A nanobody against bacterial acylphosphatase, mutation by mutation

The starting design is a 116-residue nanobody set against a helical face of a bacterial acylphosphatase.

Target: MKAYHLLIKGHVQGVGYRNAMEWTAHRLGVKGWVRNRKEGTVEAVVEGNDASVARLLKWCWQGPPNAYVTAIEETEQAPEGLQGFVRKPTV

Starting design: EVKLVESGGGLVQPGGSLRLSCAASGSLSSLLLVGWYRQTPGKQRDLVADIVGETYTEYGDSVKGRFTISRDNTKNTVYLQMNSLKPEDTAVYYCYGYKLSTPLYWGQGTQVTVSS

Predicted structure:
Amino acid sequence: MKAYHLLIKGHVQGVGYRNAMEWTAHRLGVKGWVRNRKEGTVEAVVEGNDASVARLLKWCWQGPPNAYVTAIEETEQAPEGLQGFVRKPTV
Amino acid sequence: EVKLVESGGGLVQPGGSLRLSCAASGSLSSLLLVGWYRQTPGKQRDLVADIVGETYTEYGDSVKGRFTISRDNTKNTVYLQMNSLKPEDTAVYYCYGYKLSTPLYWGQGTQVTVSS
């Protein structure tokens, strides 16, 4: 089990990033959440088995077709036993 | 810094085999995930195969059962064994790698052509 906090930077809002991440996380069996931040970033927590999390992290650099990711701050954290993958309100 | 260089591409008849190699010029073991994409002209790159660690593999549907990815960290090399090749497998094959907190690493590509 691995868990990461992500701060995703670039042209990542208004391009379907959160929807695509939610779909991808569901396909991979990764739990957590995703939200926009008012400064223009996408923030997420991802949690799951090591291989599935690695694949989702790789996907986050690609994003949906209209996204342009310039940086991701990835910070490992202890797994929390999160259930599902949900979108959270913008902060 | 990791650099990836592919080799082993070429012209092969349908039903034939090729083995692609991807040599890393840094520590391959620093890459969390390594694999192969392919691209035909005018199309997006498609996942062919990747591997997390040494055992957790994933394959594109069109190559499953015919291609095998493996990773040898002591030789700093990723391999793609391609069997039962079809004309539809014709593409430029790119090795790629992912390391935490960095953009994807890409090789320069090697051409595979499956034709009579």

The binder's CDR2 loop gathers around the target's Arg55, while CDR1 touches Ala54 and Arg55. CDR3 covers the target's Lys58 and Trp61 and reaches Tyr4 and Glu74 on the neighboring strands. Numbering is sequential along each chain, not an antibody scheme.

All structures and binding effects here are model predictions, not experimental results. Each design mutates the working design, the best so far, and replaces it only if it fares better. Mutated residues are always the binder's, and their contact partners the target's.

1. CDR3's Tyr96 rests on Lys58, Tyr98 contacts Leu57, Lys58, Trp61 and Glu74, and Ser101's backbone bonds to Glu74. Which way does binding move with tyrosine 96 to glutamate, tyrosine 98 to threonine and serine 101 to glutamine? Prediction: sharply downward. No reliable pose emerges. Losing two aromatic rings may hollow out the interface, though no mutation is tested separately.

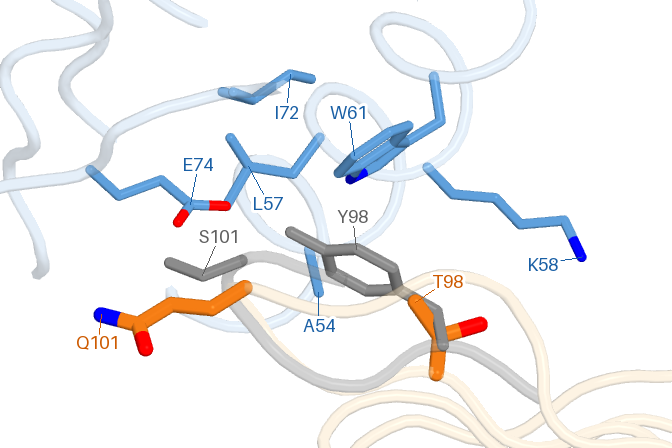
Tyr98 to threonine and Ser101 to glutamine near Lys58, Trp61 and Glu74, with old side chains gray, new ones orange and target residues blue. Throughout, dashed lines are the polar contacts of just the one model drawn; the description keeps to bonds found in a majority of the models.

2. CDR2's Glu58 forms salt bridges with Arg27 and Arg55. What is the impact of glutamate 58 to methionine? Prediction: binding strength increases, making this the working design. Methionine gives up both bridges but lies against Arg55, whose hydrocarbon stem may suit a flexible, nonpolar neighbor.

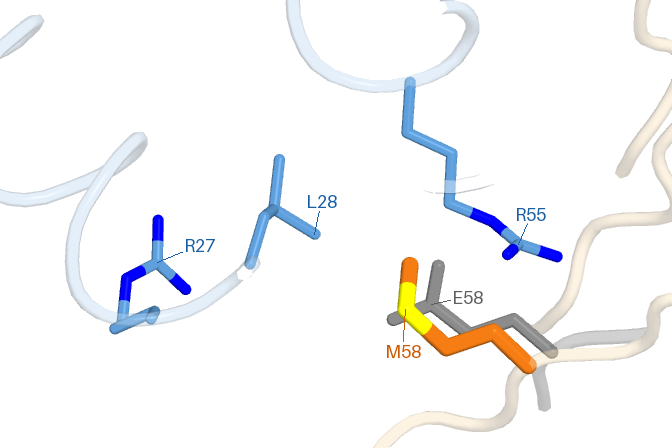
Glu58 to methionine, with Arg27, Leu28 and Arg55.

3. CDR2's Ile51 only grazes Arg55. Does isoleucine 51 to tryptophan leave affinity intact? Prediction: no, affinity drops. Tryptophan finds no lasting contact, and the binder's Val52 loses Ala54 as other contacts shift. The bulky ring may disturb the loop.

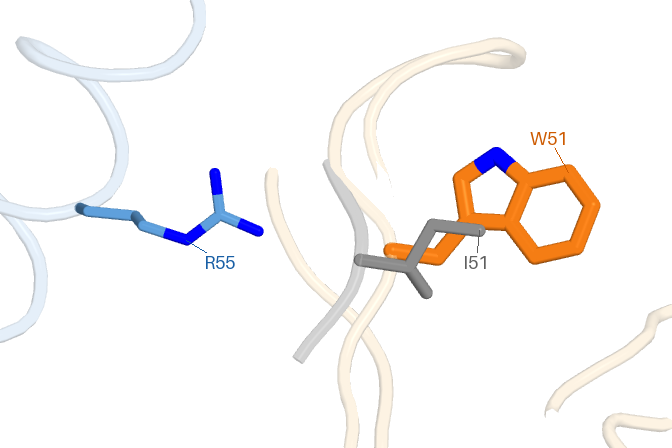
Ile51 to tryptophan, with Arg55.

4. CDR1's Leu33 leans on Arg55. Is the binder improved by leucine 33 to glutamate? Prediction: it appears not; little changes. Glutamate forms a salt bridge with Lys58, perhaps just offsetting the lost nonpolar contact.

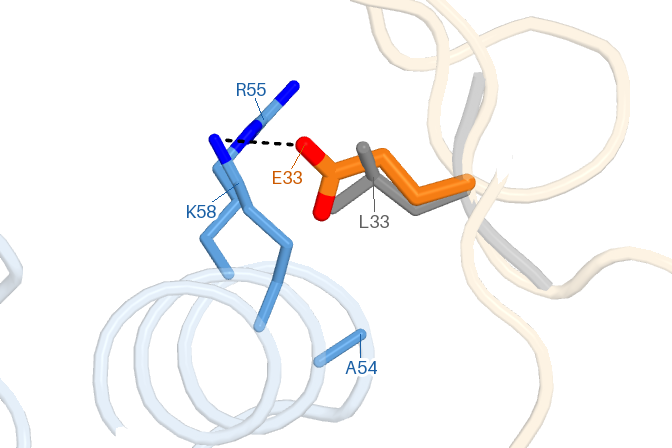
Leu33 to glutamate, with Ala54, Arg55 and Lys58.

5. Ile51, again, sits at the fringe of Arg55. Does isoleucine 51 to leucine reduce binding? Prediction: no, binding holds. Leucine makes the same glancing contact, and its similar size probably lets it fit more easily than tryptophan.

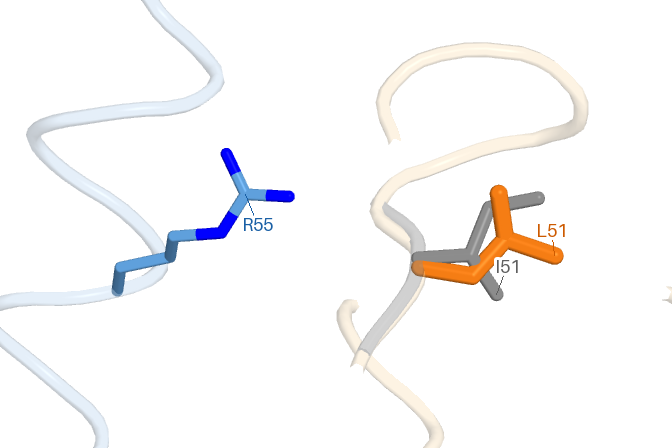
Ile51 to leucine, with Arg55.

6. CDR3's Pro103 sits against Trp61. Does proline 103 to serine compromise binding? Prediction: yes, severely. Serine hardly reaches Trp61, and the binder's Thr102 loses its backbone hydrogen bond to that residue. Proline likely supplies both a packing surface and the rigidity that positions its neighbor.

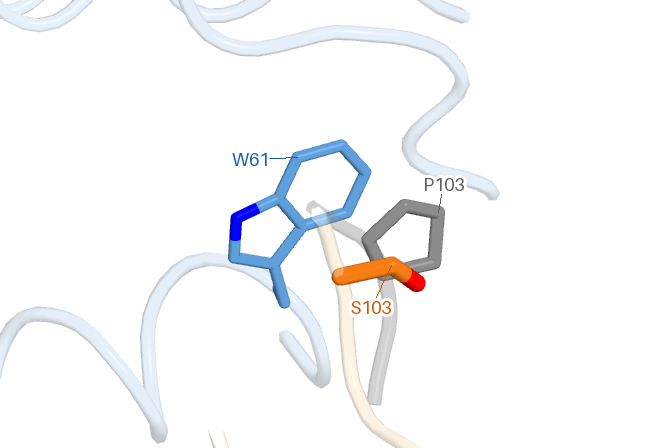
Pro103 to serine, with Trp61.

7. CDR3's Thr102 bonds to Trp61 through its backbone. In what direction, if any, does threonine 102 to tryptophan move binding? Prediction: downward. The bond survives and the ring adds no contact, so the contacts leave the decline unexplained.

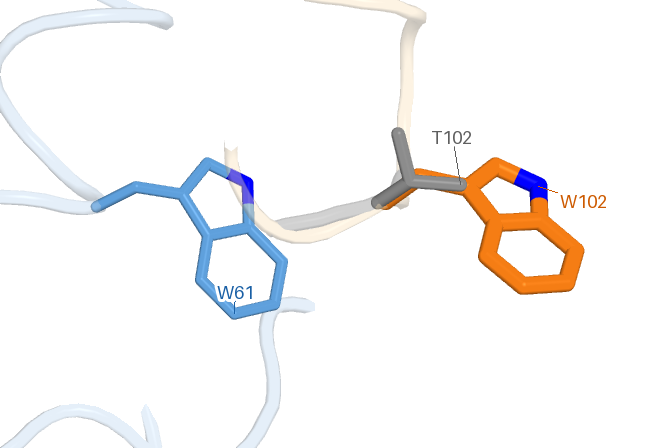
Thr102 to tryptophan, with Trp61.

8. CDR2's Thr57 brushes Arg55, Ser101 bonds to Glu74 by backbone and side chain, and Thr102 bonds to Trp61. What is the impact of threonine 57 to arginine, serine 101 to lysine and threonine 102 to lysine? Prediction: binding strength is essentially unaffected. Serine's side-chain bond goes, but both backbone bonds remain, which may explain the tolerance.

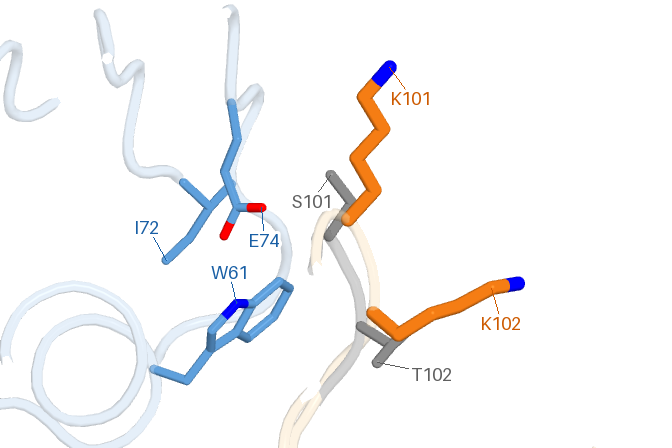
Ser101 and Thr102 to lysine, with Trp61, Ile72 and Glu74.

9. CDR1's Leu32 touches Ala54, and CDR2's Tyr56 contacts Ala51 and Arg55. Tyr98 and Ser101 both bond to Glu74. Is affinity intact after leucine 32 to lysine, tyrosine 56 to aspartate, tyrosine 98 to phenylalanine and serine 101 to lysine? Prediction: affinity actually increases, and all four carry forward. Lys32 forms a salt bridge with the target's Asp50, and Asp56 forms one with Arg55. Phe98 still packs on Leu57, Lys58 and Trp61. The new charge pairs may outweigh the bonds to Glu74 lost at 98 and 101, but the credit cannot be divided.

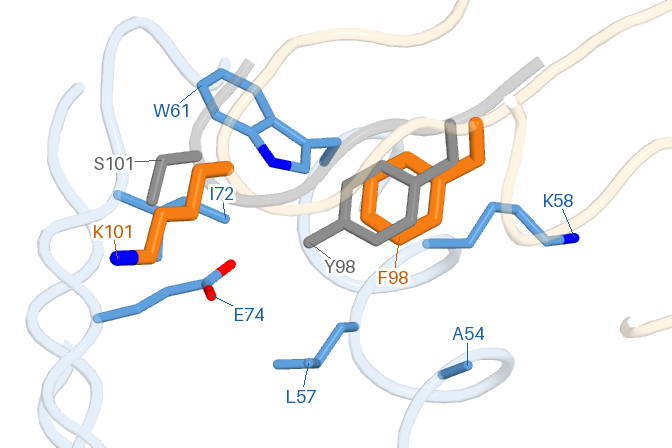
Tyr98 to phenylalanine and Ser101 to lysine, with Leu57, Lys58, Trp61 and Glu74.

10. CDR1's Leu31 has no stable contact, Leu33 now touches Arg55 and Lys58, and Thr102 bonds to Trp61. Is the binder improved by leucine 31 to phenylalanine, leucine 33 to glutamate and threonine 102 to lysine? Prediction: it appears so, and this becomes the working design. Glu33 pairs with Lys58, Lys102 keeps the backbone bond, and Phe31 makes no lasting contact. In the binder's framework, Tyr37 gains packing on Lys58, and Gln44 reaches Gln62 and Gly63. Since Glu33 alone was neutral earlier, the gain may depend on the combination.

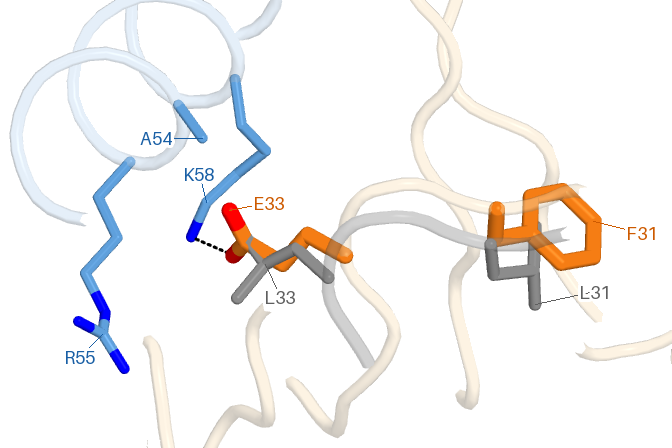
Leu33 to glutamate and Leu31 to phenylalanine, with Ala54, Arg55 and Lys58.

11. In CDR3, Tyr96 packs on and hydrogen-bonds to Lys58, Phe98 spans Leu57, Lys58 and Trp61, and Leu104 touches Trp61. Do tyrosine 96 to serine, phenylalanine 98 to isoleucine and leucine 104 to glycine reduce binding? Prediction: yes, greatly. Ser96 retains only the hydrogen bond, Ile98 reaches only Lys58, and Gly104 loses contact. The smaller residues probably leave too little surface buried.

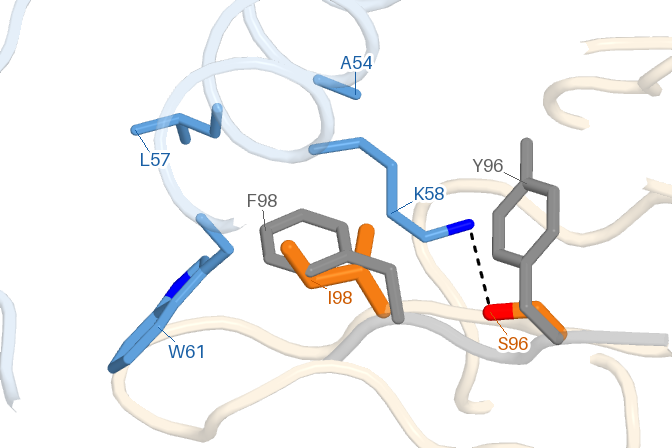
Phe98 to isoleucine and Tyr96 to serine, with Leu57, Lys58 and Trp61.

12. The binder's Asp50, in CDR2, forms a salt bridge with Arg55. In CDR3, Tyr96 holds Lys58, Leu100 meets Tyr4, and Leu104 meets Trp61. Is binding compromised by aspartate 50 to tyrosine, tyrosine 96 to asparagine, leucine 100 to glycine and leucine 104 to valine? Prediction: yes, badly. The binder has no dependable pose, plausibly because several anchors change at once.

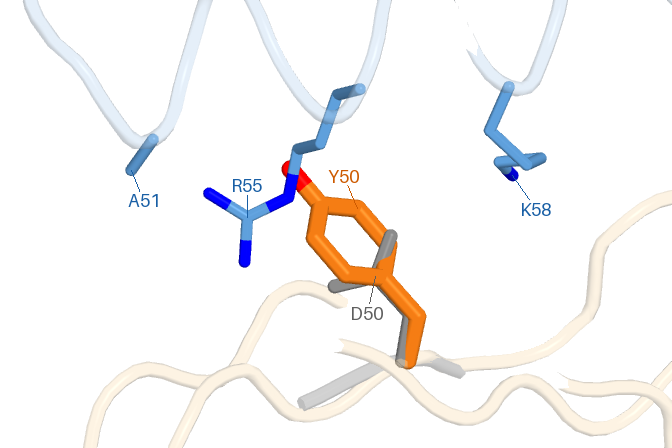
Asp50 to tyrosine, overlaid on the working design's pose, with Ala51, Arg55 and Lys58.

13. Lys101's backbone now bonds to Glu74. Which way does lysine 101 to tyrosine move binding? Prediction: it stays about where it is. Tyrosine keeps the bond and adds packing on Glu74, while the binder's Lys102 loses its bond to Trp61. These changes may cancel.

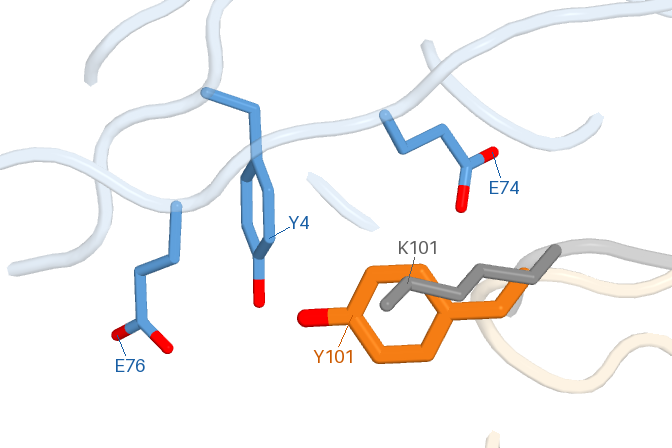
Lys101 to tyrosine, with Tyr4, Glu74 and Glu76.

14. Tyr96 and Phe98 both contact Lys58, and Leu100 rests on Tyr4. What is the impact of tyrosine 96 to arginine, phenylalanine 98 to leucine and leucine 100 to asparagine? Prediction: binding strength decreases steeply. No convincing pose remains. Lost aromatic packing and a positive charge beside Lys58 could both contribute.

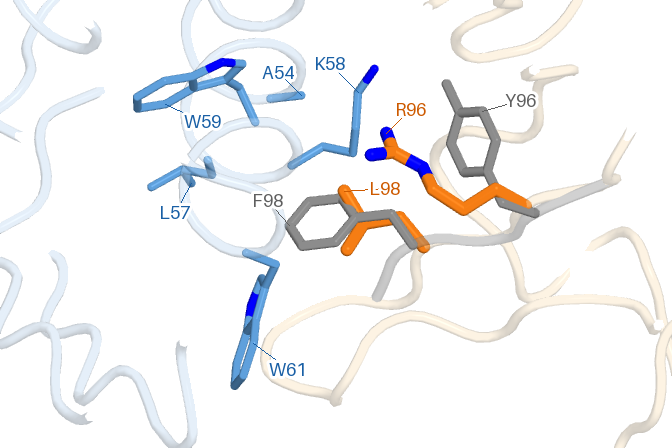
Phe98 to leucine and Tyr96 to arginine, overlaid on the working design's pose, with Leu57, Lys58 and Trp61.

15. The binder's Asp50 and Asp56 pair with Arg55, Thr57 skims it, and Leu104 touches Trp61. Is affinity intact after aspartate 50 to proline, aspartate 56 to glutamate, threonine 57 to proline and leucine 104 to isoleucine? Prediction: no, it plunges. The placement becomes uncertain. The prolines may distort CDR2, and one removes a charge partner for Arg55, though neither is tested alone.

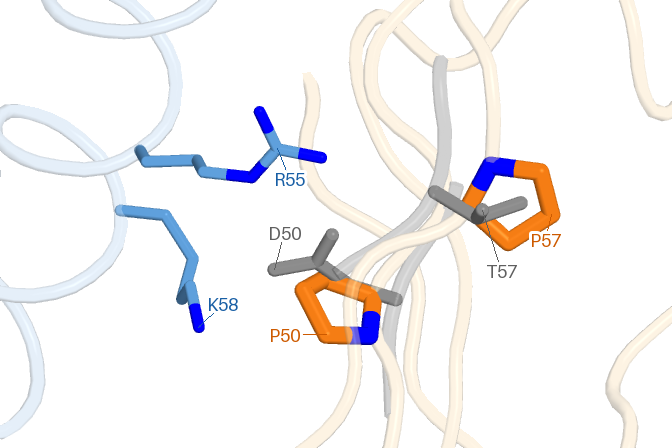
Asp50 and Thr57 to proline, overlaid on the working design's pose, with Arg55 and Lys58.

16. CDR2's Val52 nestles against Ala51 and Arg55. Is the binder improved by valine 52 to aspartate? Prediction: it appears not; binding worsens dramatically. No trustworthy pose is found. Despite the nearby arginine, this spot seems to need a nonpolar group, and the target's Asp50 may repel another acid.

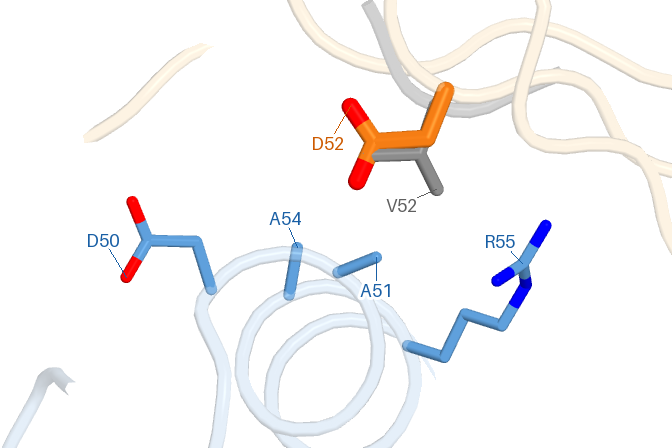
Val52 to aspartate, overlaid on the working design's pose, with the target's Asp50, Ala51, Ala54 and Arg55.

17. Tyr96 both packs against Lys58 and hydrogen-bonds to it. Does tyrosine 96 to leucine reduce binding? Prediction: yes, by a wide margin. Leucine still packs there but cannot make the bond, and the binder's Gln44 loses its packing on Gln62. Tyrosine's ring and hydroxyl probably work together.

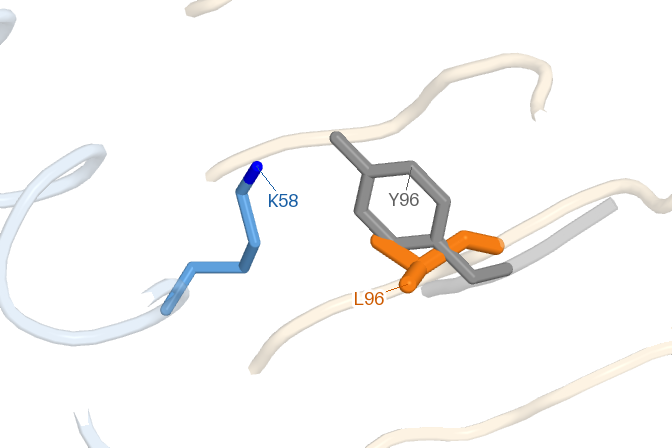
Tyr96 to leucine, with Lys58.

The best overall is design 10, which accumulates the mutations of designs 2, 9 and 10. It has a confidently modelled interface and is predicted to bind far better than the start.

Final design: EVKLVESGGGLVQPGGSLRLSCAASGSLSSFKEVGWYRQTPGKQRDLVADIVGETDTMYGDSVKGRFTISRDNTKNTVYLQMNSLKPEDTAVYYCYGFKLKKPLYWGQGTQVTVSS

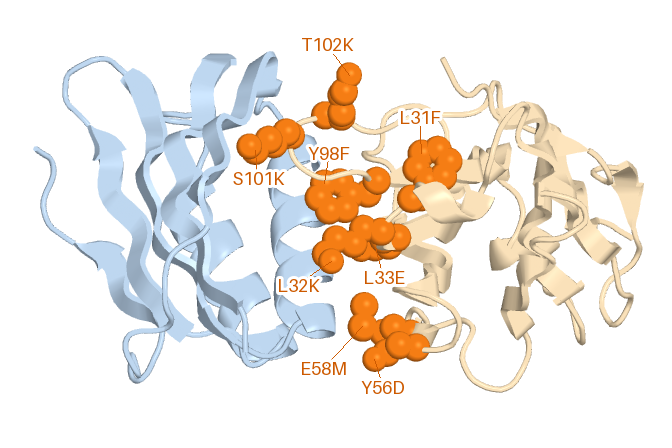
The final complex, with the target pale blue, the binder pale orange and side chains that differ from the start as orange spheres.

What does this target want? The predictions center on its Arg55, Lys58 and Trp61. Around Arg55, they favor aspartates at binder positions 50 and 56, both supported only by grouped mutations, alongside nonpolar Val52 and Met58. At Lys58 they favor the binder's Tyr96, and Glu33 is a compatible charge partner. Toward Trp61, the best design offers an aromatic ring at 98, proline at 103 and leucine at 104, while its Leu100 covers the target's Tyr4. Binder positions 101 and 102 work mainly through their backbones and accept lysine.

The predictions discourage tryptophan at binder positions 51 and 102, aspartate at 52, replacing Tyr96 or Pro103, and trimming several CDR3 packing residues together.